Target, a CBS domain-containing protein from Allobacillus (possibly a single domain of it): MFISGNSISAGGQARKNRGTKISSKEVFNMPMLKEVMTDTVIAADATDSLTETAKEMKNNDIGDLPVLEGNKLKGVVTDRDIVIRGLAEGKNPENTEVREIMTSKVISASPDTDVHEGVQQMESHQVKRLFIVENDNLQGVVTTGDLARNPQTKDIVDEVQSAIKEEK

Starting design, a 73-residue minibinder: SFLEEVRRNEGNPDKLRAILLVKVIELINEGKLTKEDILEFADFFRKYPGDEIFEKLYEFLKEKLEKIEEEEQ

Co-folded model of the target and the binder:
């Protein structure tokens, strides 16, 4: 019989579980970032003016934005950046594009990265948001706060944060 | 009005910073920054001592006004 295993589904296979099974779920049930990320992300276009960017921050009640060219994540900009790198340097906010003052080095991770590794990256780089990127395309975002409120990931956040405090 | 928007958002400093940032940008673009504007912002900055962004915006406004006054001489 050719069940096509459908098989398919079957998950079975998979994966998973193959092991020796001691309680495979408990040992290897670490979620991936794509399973817990928020996939609706408010962003600025790289060619937006500082004025447009500030209005986006005001309208969405947020103090930082990822900056995209097309679908590709190119940087991050904050309200502080607009003040210090824009206004304080004498740039015209109507004629200055956000990409001119953004931070181009963005801390990101693959969707297939597990949450423990993701939290370690966030803590070691001291960021509260980790952008999830595949082939430079922004796929979503995780925040430390969301992970701490999610029952599947709360203990992971606590463990990583506690370990870092112990190292001091 | 601006003052009404600020009053409606007292207690939400992230929103207030964005409101102030947008207002500052509008004043710069319109060329209408005055000493009265700076005094008005000073009252709001006193309500949030130690907020880095409010302090930087206030410092920027003072510097900009000084430059405007120098050019009018």
């Amino acid at each position: 019989m050719f069940i096509s295993g459908n098989s398919i589904s079957a998950g079975g296979q998979a994966r998973k579980n193959r092991g020796t099974k001691i309680s495979s779920k408990e040992v290897f049930n670490m979620p991936m970032l794509k399973e817990v990320m928020t996939d609706t992300v408010i962003a600025a276009d790289a060619t937006d003016s500082l004025t447009e960017t500030a209005k986006e921050m005001k309208n969405n009640d947020i103090g930082d934005l990822p900056v995209l060219e097309g679908n590709k994540l190119k940087g991050v900009v904050t309200d502080r950046d607009i003040v210090i790198r824009g206004l304080a340097e004498g740039k015209n906010p109507e004629n200055t594009e956000v990409r001119e003052i953004m931070t181009s080095k963005v801390i990101s991770a693959s969707p297939d990265t597990d949450v423990h590794e993701g939290v370690q990256q966030m803590e070691s780089h001291q960021v509260k948001r980790l952008f999830i990127v595949e082939n430079d395309n922004l796929q979503g975002v995780v925040t430390t706060g969301d992970l701490a409120r999610n029952p599947q990931t709360k203990d992971i956040v606590d463990e990583v944060q506690s370990a870092i405090k112990e190292e001091k | 009005s601006f003052l009404e928007e600020v009053r409606r958002n007292e207690g939400n400093p992230d929103k207030l910073r964005a409101i102030l940032l947008v207002k500052v940008i509008e004043l710069i673009n319109e060329g209408k920054l005055t000493k009265e504007d700076i005094l008005e912002f000073a009252d709001f900055f006193r309500k949030y001592p130690g907020d880095e962004i409010f302090e930087k915006l206030y410092e920027f406004l003072k510097e900009k006004l000084e430059k405007i006054e120098e050019e009018e001489q």

The site was largely helical, with nonpolar target residues such as Ala54, Ile82, Val83 and Leu87 alongside charged ones, including Lys55, Lys58, Asp61, Asp79, Arg80 and Glu94. The binder met it with helices 2 and 4. All structures and binding effects described here came from computation, not experiment. Each mutant was made from, and compared with, the incumbent, the best design so far.

## Mutant 1

E5D+N29L+L57V was predicted to be severely damaging, and the starting design was kept. The mutant could not be placed reliably on the target. The original residues had supplied a salt bridge to target Lys58, a hydrogen bond to target Glu94 and packing against target Val83. Shortening two side chains and making another nonpolar may have undermined all three.

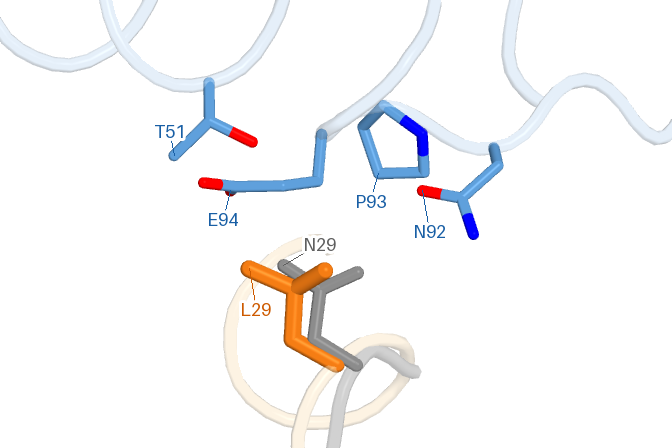
N29L near target Thr51 and Glu94, with the old side chain gray, the new one orange and target residues blue. Dashes in these pictures mark polar contacts in a single prediction; only those that persist from model to model count as bonds in the text.

## Mutant 2

E10R+N29K scored below the starting design. Binder Lys29 still touched target Glu94 but lacked asparagine's hydrogen bond, while loop position 10 made no lasting target contact in either form. The long lysine may have fitted poorly despite its complementary charge.

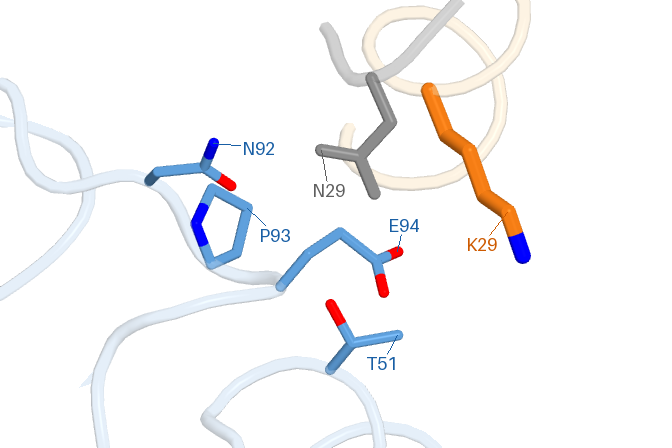
N29K beside target Thr51, Pro93 and Glu94.

## Mutant 3

With K15R+L21I+I25K, the modelled interaction became far weaker, and no dependable binding mode emerged. Binder Leu21 had rested against target Ala54, Asp79 and Ile82, and binder Ile25 against target Thr51, Leu87 and Pro93. Putting lysine's charge into this mostly nonpolar patch was a plausible cause, though the altered branching at 21 or the arginine at 15 may have contributed.

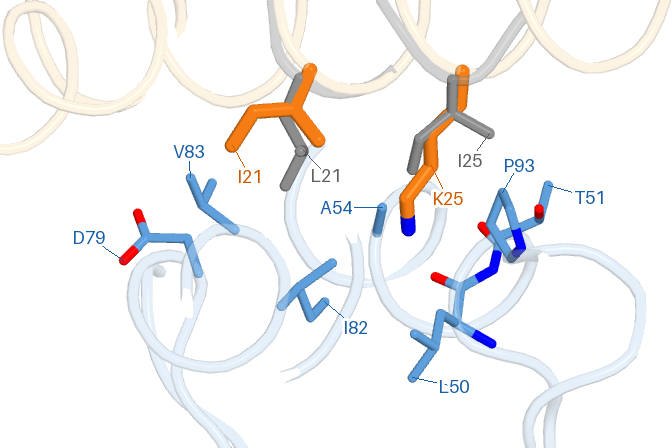
I25K+L21I superimposed on the incumbent's pose, near target Thr51, Ala54, Ile82 and Pro93.

## Mutant 4

A18L+D51E was predicted to be highly advantageous and became the incumbent. On binder helix 2, Ala18 had reached only target Lys58, whereas Leu18 also met Met57, Asp61, Gly63 and Asp79. Binder Asn29 gained a hydrogen bond to target Thr51 and binder Ile53 reached target Val83, although binder Ile19 left target Lys58. Since binder loop position 51 made no stable target contact, leucine filling unused space was the likelier explanation, but it was not tested alone.

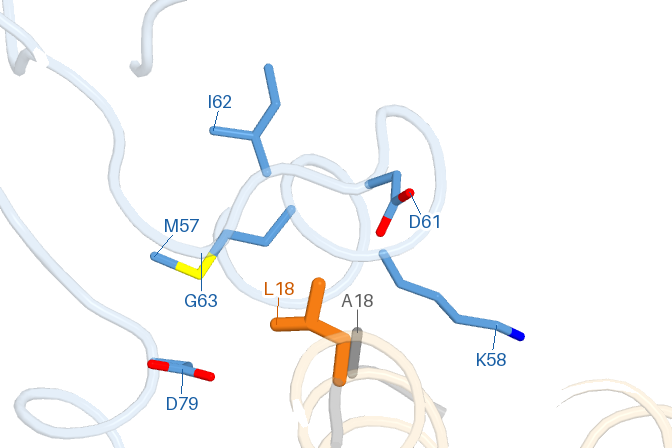
A18L among target Met57, Lys58, Asp61, Gly63 and Asp79.

## Mutant 5

N29D+D43E was predicted to be tolerated, leaving the incumbent in place. Binder Asp29 kept the hydrogen bond to target Thr51 but lost that to Glu94, whose negative charge it now faced. New packing of binder Ile28 on target Pro93 may have compensated. Position 43, on binder helix 3, stayed outside the interface.

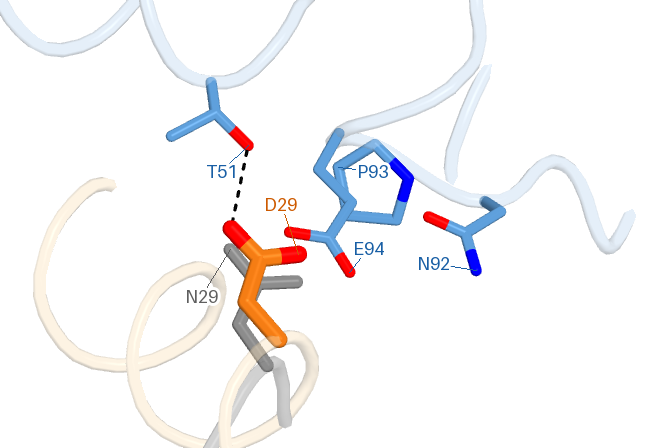
N29D next to target Thr51 and Glu94.

## Mutant 6

N29A+F60L scored about level with the incumbent and was not retained. Binder Ala29 gave up the hydrogen bonds to target Thr51 and Glu94, suggesting that they contributed little overall. On binder helix 4, Leu60 covered target Leu87 as phenylalanine had.

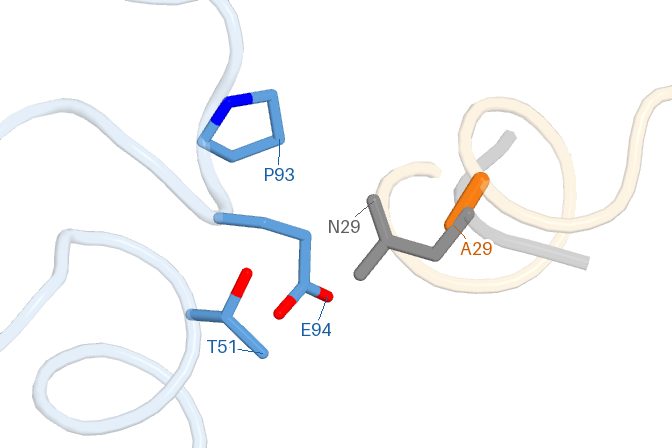
N29A with target Thr51, Pro93 and Glu94.

## Mutant 7

E5P+L18V weakened the modelled interaction. The shorter binder Val18 no longer reached target Asp61 or Gly63, and proline removed the salt bridge from binder position 5 to target Lys58. Either loss could have mattered, as could distortion of helix 1 by proline.

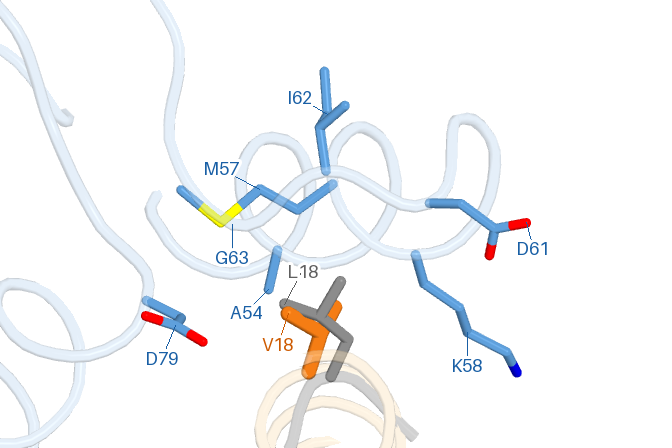
L18V facing target Met57, Lys58, Asp61, Gly63 and Asp79.

## Mutant 8

L18E+E26Q+N29F scored far below the incumbent and yielded no trustworthy complex. In the earlier arrangement, binder Glu18 would have lain beside target Asp61 and Asp79, making charge repulsion a reasonable inference. The other mutations altered residues that had touched target Lys55 and Glu94 and may have added to the cost.

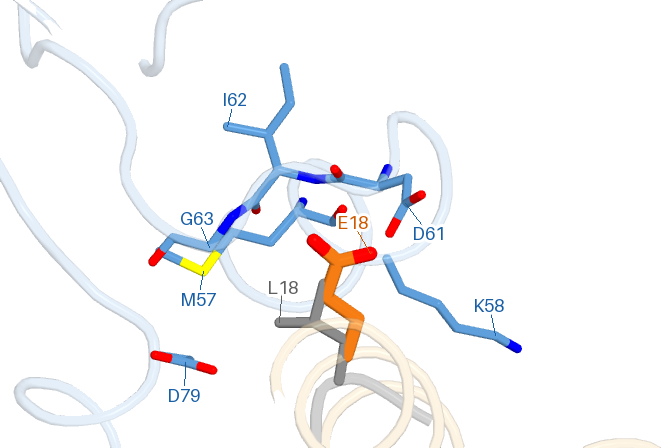
L18E superimposed on the incumbent's pose, near target Lys58, Asp61 and Asp79.

## Mutant 9

With I25L+N29D+K56Y, the modelled interaction grew stronger, and all three mutations were carried forward. Binder Leu25 retained target Thr51, Leu87 and Pro93 as partners, and binder Tyr56 lay against target Ile84 as lysine had. Binder Asp29 hydrogen-bonded to target Thr51 and the Glu94 backbone, despite the nearby like charge. Binder Glu26 also gained a salt bridge to target Lys55, and binder Ile28 a contact with target Pro93. Because N29D had appeared in a neutral mutant, better nonpolar fit at 25 or 56 seemed plausible, though neither was isolated.

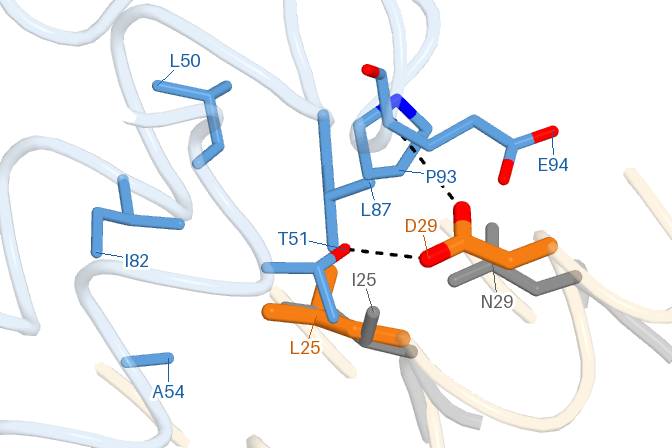
I25L+N29D against target Thr51, Leu87, Pro93 and Glu94.

## Mutant 10

I38V+F54L was predicted to be damaging. Neither position, on binder helices 3 and 4 respectively, consistently touched the target before or after. Smaller side chains may have loosened the binder's own packing: its Tyr56 moved from target Ile84 to Val83, while its Leu21 lost target Val83 and its Ile53 lost target Asp79.

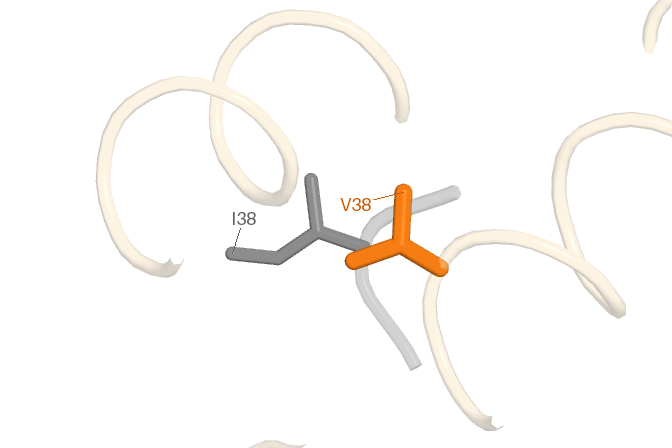
I38V, with no target residue near enough to draw.

## Mutant 11

E5M+D29E scored below the incumbent. Binder Met5 only grazed target Lys58, where glutamate had formed a salt bridge. The longer binder Glu29 lost the hydrogen bonds to target Thr51 and the Glu94 backbone yet stayed near that residue's negative charge. Binder Glu26 also lost its bridge to target Lys55, so several polar losses may have accumulated.

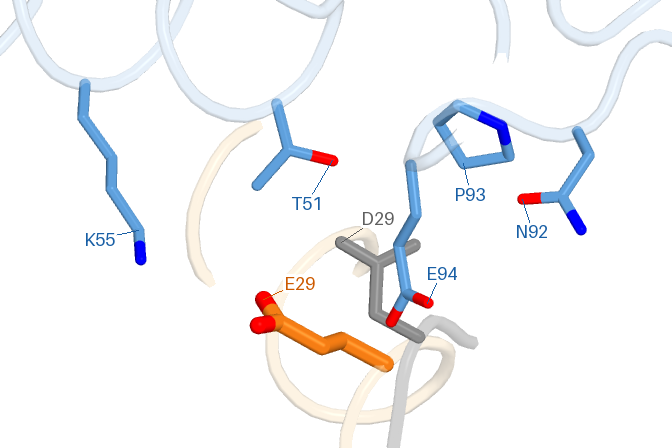
D29E near target Thr51, Lys55 and Glu94.

## Mutant 12

K15E+L18A+D29N made the modelled interaction much weaker. Binder Lys15 had touched target Asp61 and hydrogen-bonded to the Lys58 backbone; glutamate did neither, perhaps repelled by the aspartate. Binder Ala18 again reached only target Lys58. As binder Asn29 still hydrogen-bonded to target Thr51 and Glu94, the other two mutations were the likelier causes.

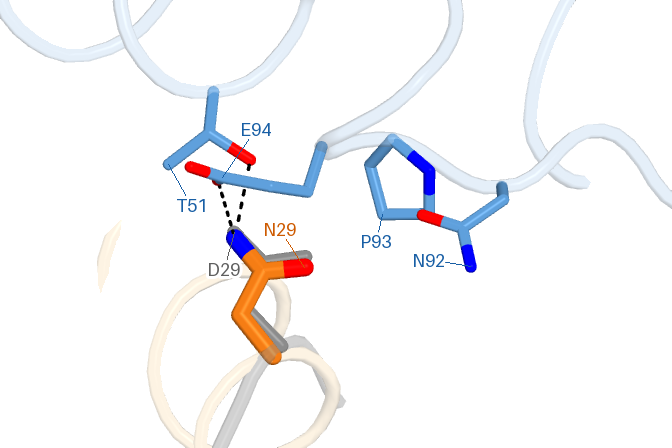
D29N beside target Thr51 and Glu94.

## Mutant 13

L20F+D43E scored above the incumbent and replaced it. Neither position held a persistent target contact before or after. Elsewhere, binder Lys15 lost its hydrogen bond to the target Lys58 backbone, and binder Leu21 its contact with target Val83. The contacts did not explain the gain.

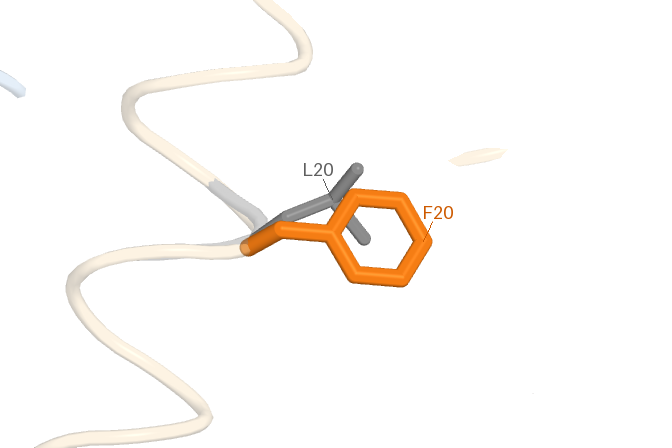
L20F, with no target residue close enough to show.

## Mutant 14

E5K+V22I+L57Q was predicted to be damaging. Binder Ile22 kept valine's contacts with target Ala54, Lys55 and Lys58. However, charge reversal at binder position 5 removed the salt bridge to target Lys58, polar Gln57 on the binder left target Val83, and binder Glu26 parted from target Lys55. New contacts with target Leu87 and Ala88 apparently did not offset these losses.

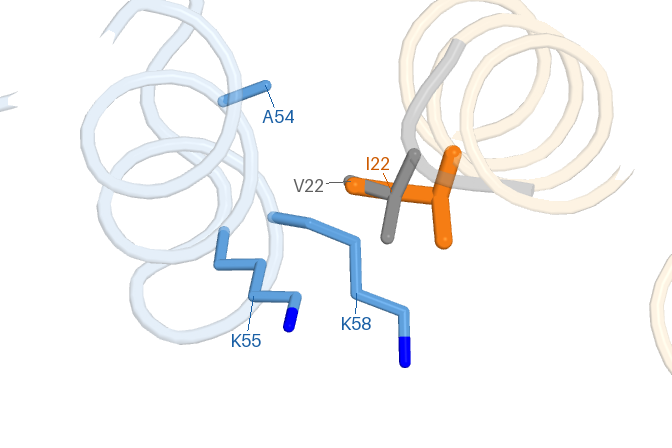
V22I against target Ala54, Lys55 and Lys58.

## Mutant 15

L18Y+I28W gave a weaker modelled interaction. Binder Tyr18 reached target Ile62 and hydrogen-bonded to the Gly63 backbone but lost Met57, while binder Trp28 simply kept the contact with target Pro93. Either ring may have been too bulky, or the packing on Met57 may have been worth more than the new bond.

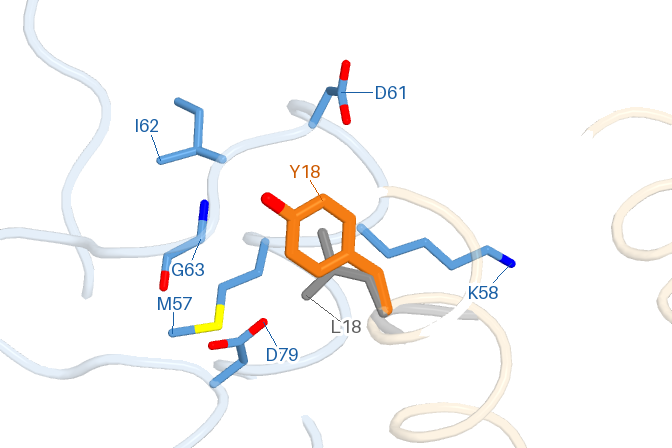
L18Y among target Met57, Asp61, Ile62, Gly63 and Asp79.

## The resulting design

Mutant 13 was the best overall and scored far above the start, with a confidently predicted interface. It carried A18L+L20F+I25L+N29D+D43E+D51E+K56Y.

Its sequence: SFLEEVRRNEGNPDKLRLIFLVKVLELIDEGKLTKEDILEFAEFFRKYPGEEIFEYLYEFLKEKLEKIEEEEQ

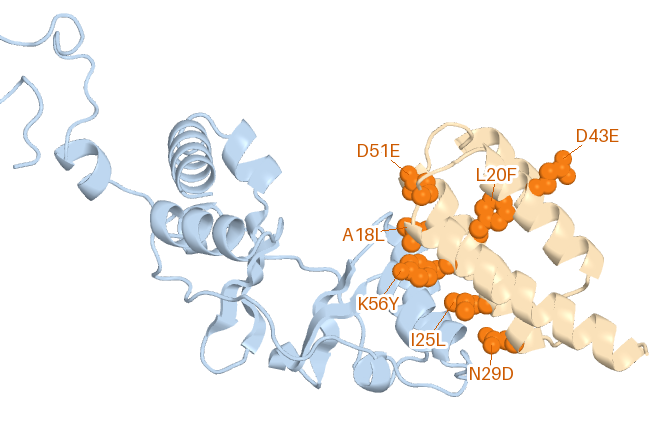
The final complex, with the target pale blue, the binder pale orange and side chains differing from the start as orange spheres.

## What the predictions favored

The predictions favored an aliphatic face on binder helix 2, formed by Leu18, Leu21, Val22, Leu25 and Ile28 and covering target Ala54, Met57, Lys58, Ile82, Leu87 and Pro93. Leucine fared best at position 18: mutants with smaller, acidic or aromatic residues there scored lower, although each carried other mutations. On binder helix 4, nonpolar or aromatic side chains at 53, 56, 57 and 60 covered target Val83, Ile84 and Leu87.

Complementary charges surrounded this packing, with binder Glu5, Arg17, Glu26 and Glu52 pairing with target Lys58, Asp79, Lys55 and Arg80, respectively. Binder position 29 accepted compact residues (aspartate, asparagine or alanine), whereas larger ones appeared only in lower-scoring mutants. With the same caution about combined mutations, the predictions argued against replacing binder Glu5, placing acids at 15 or 18, putting charged or polar groups at 25 or 57, and shrinking binder Ile38 and Phe54 together.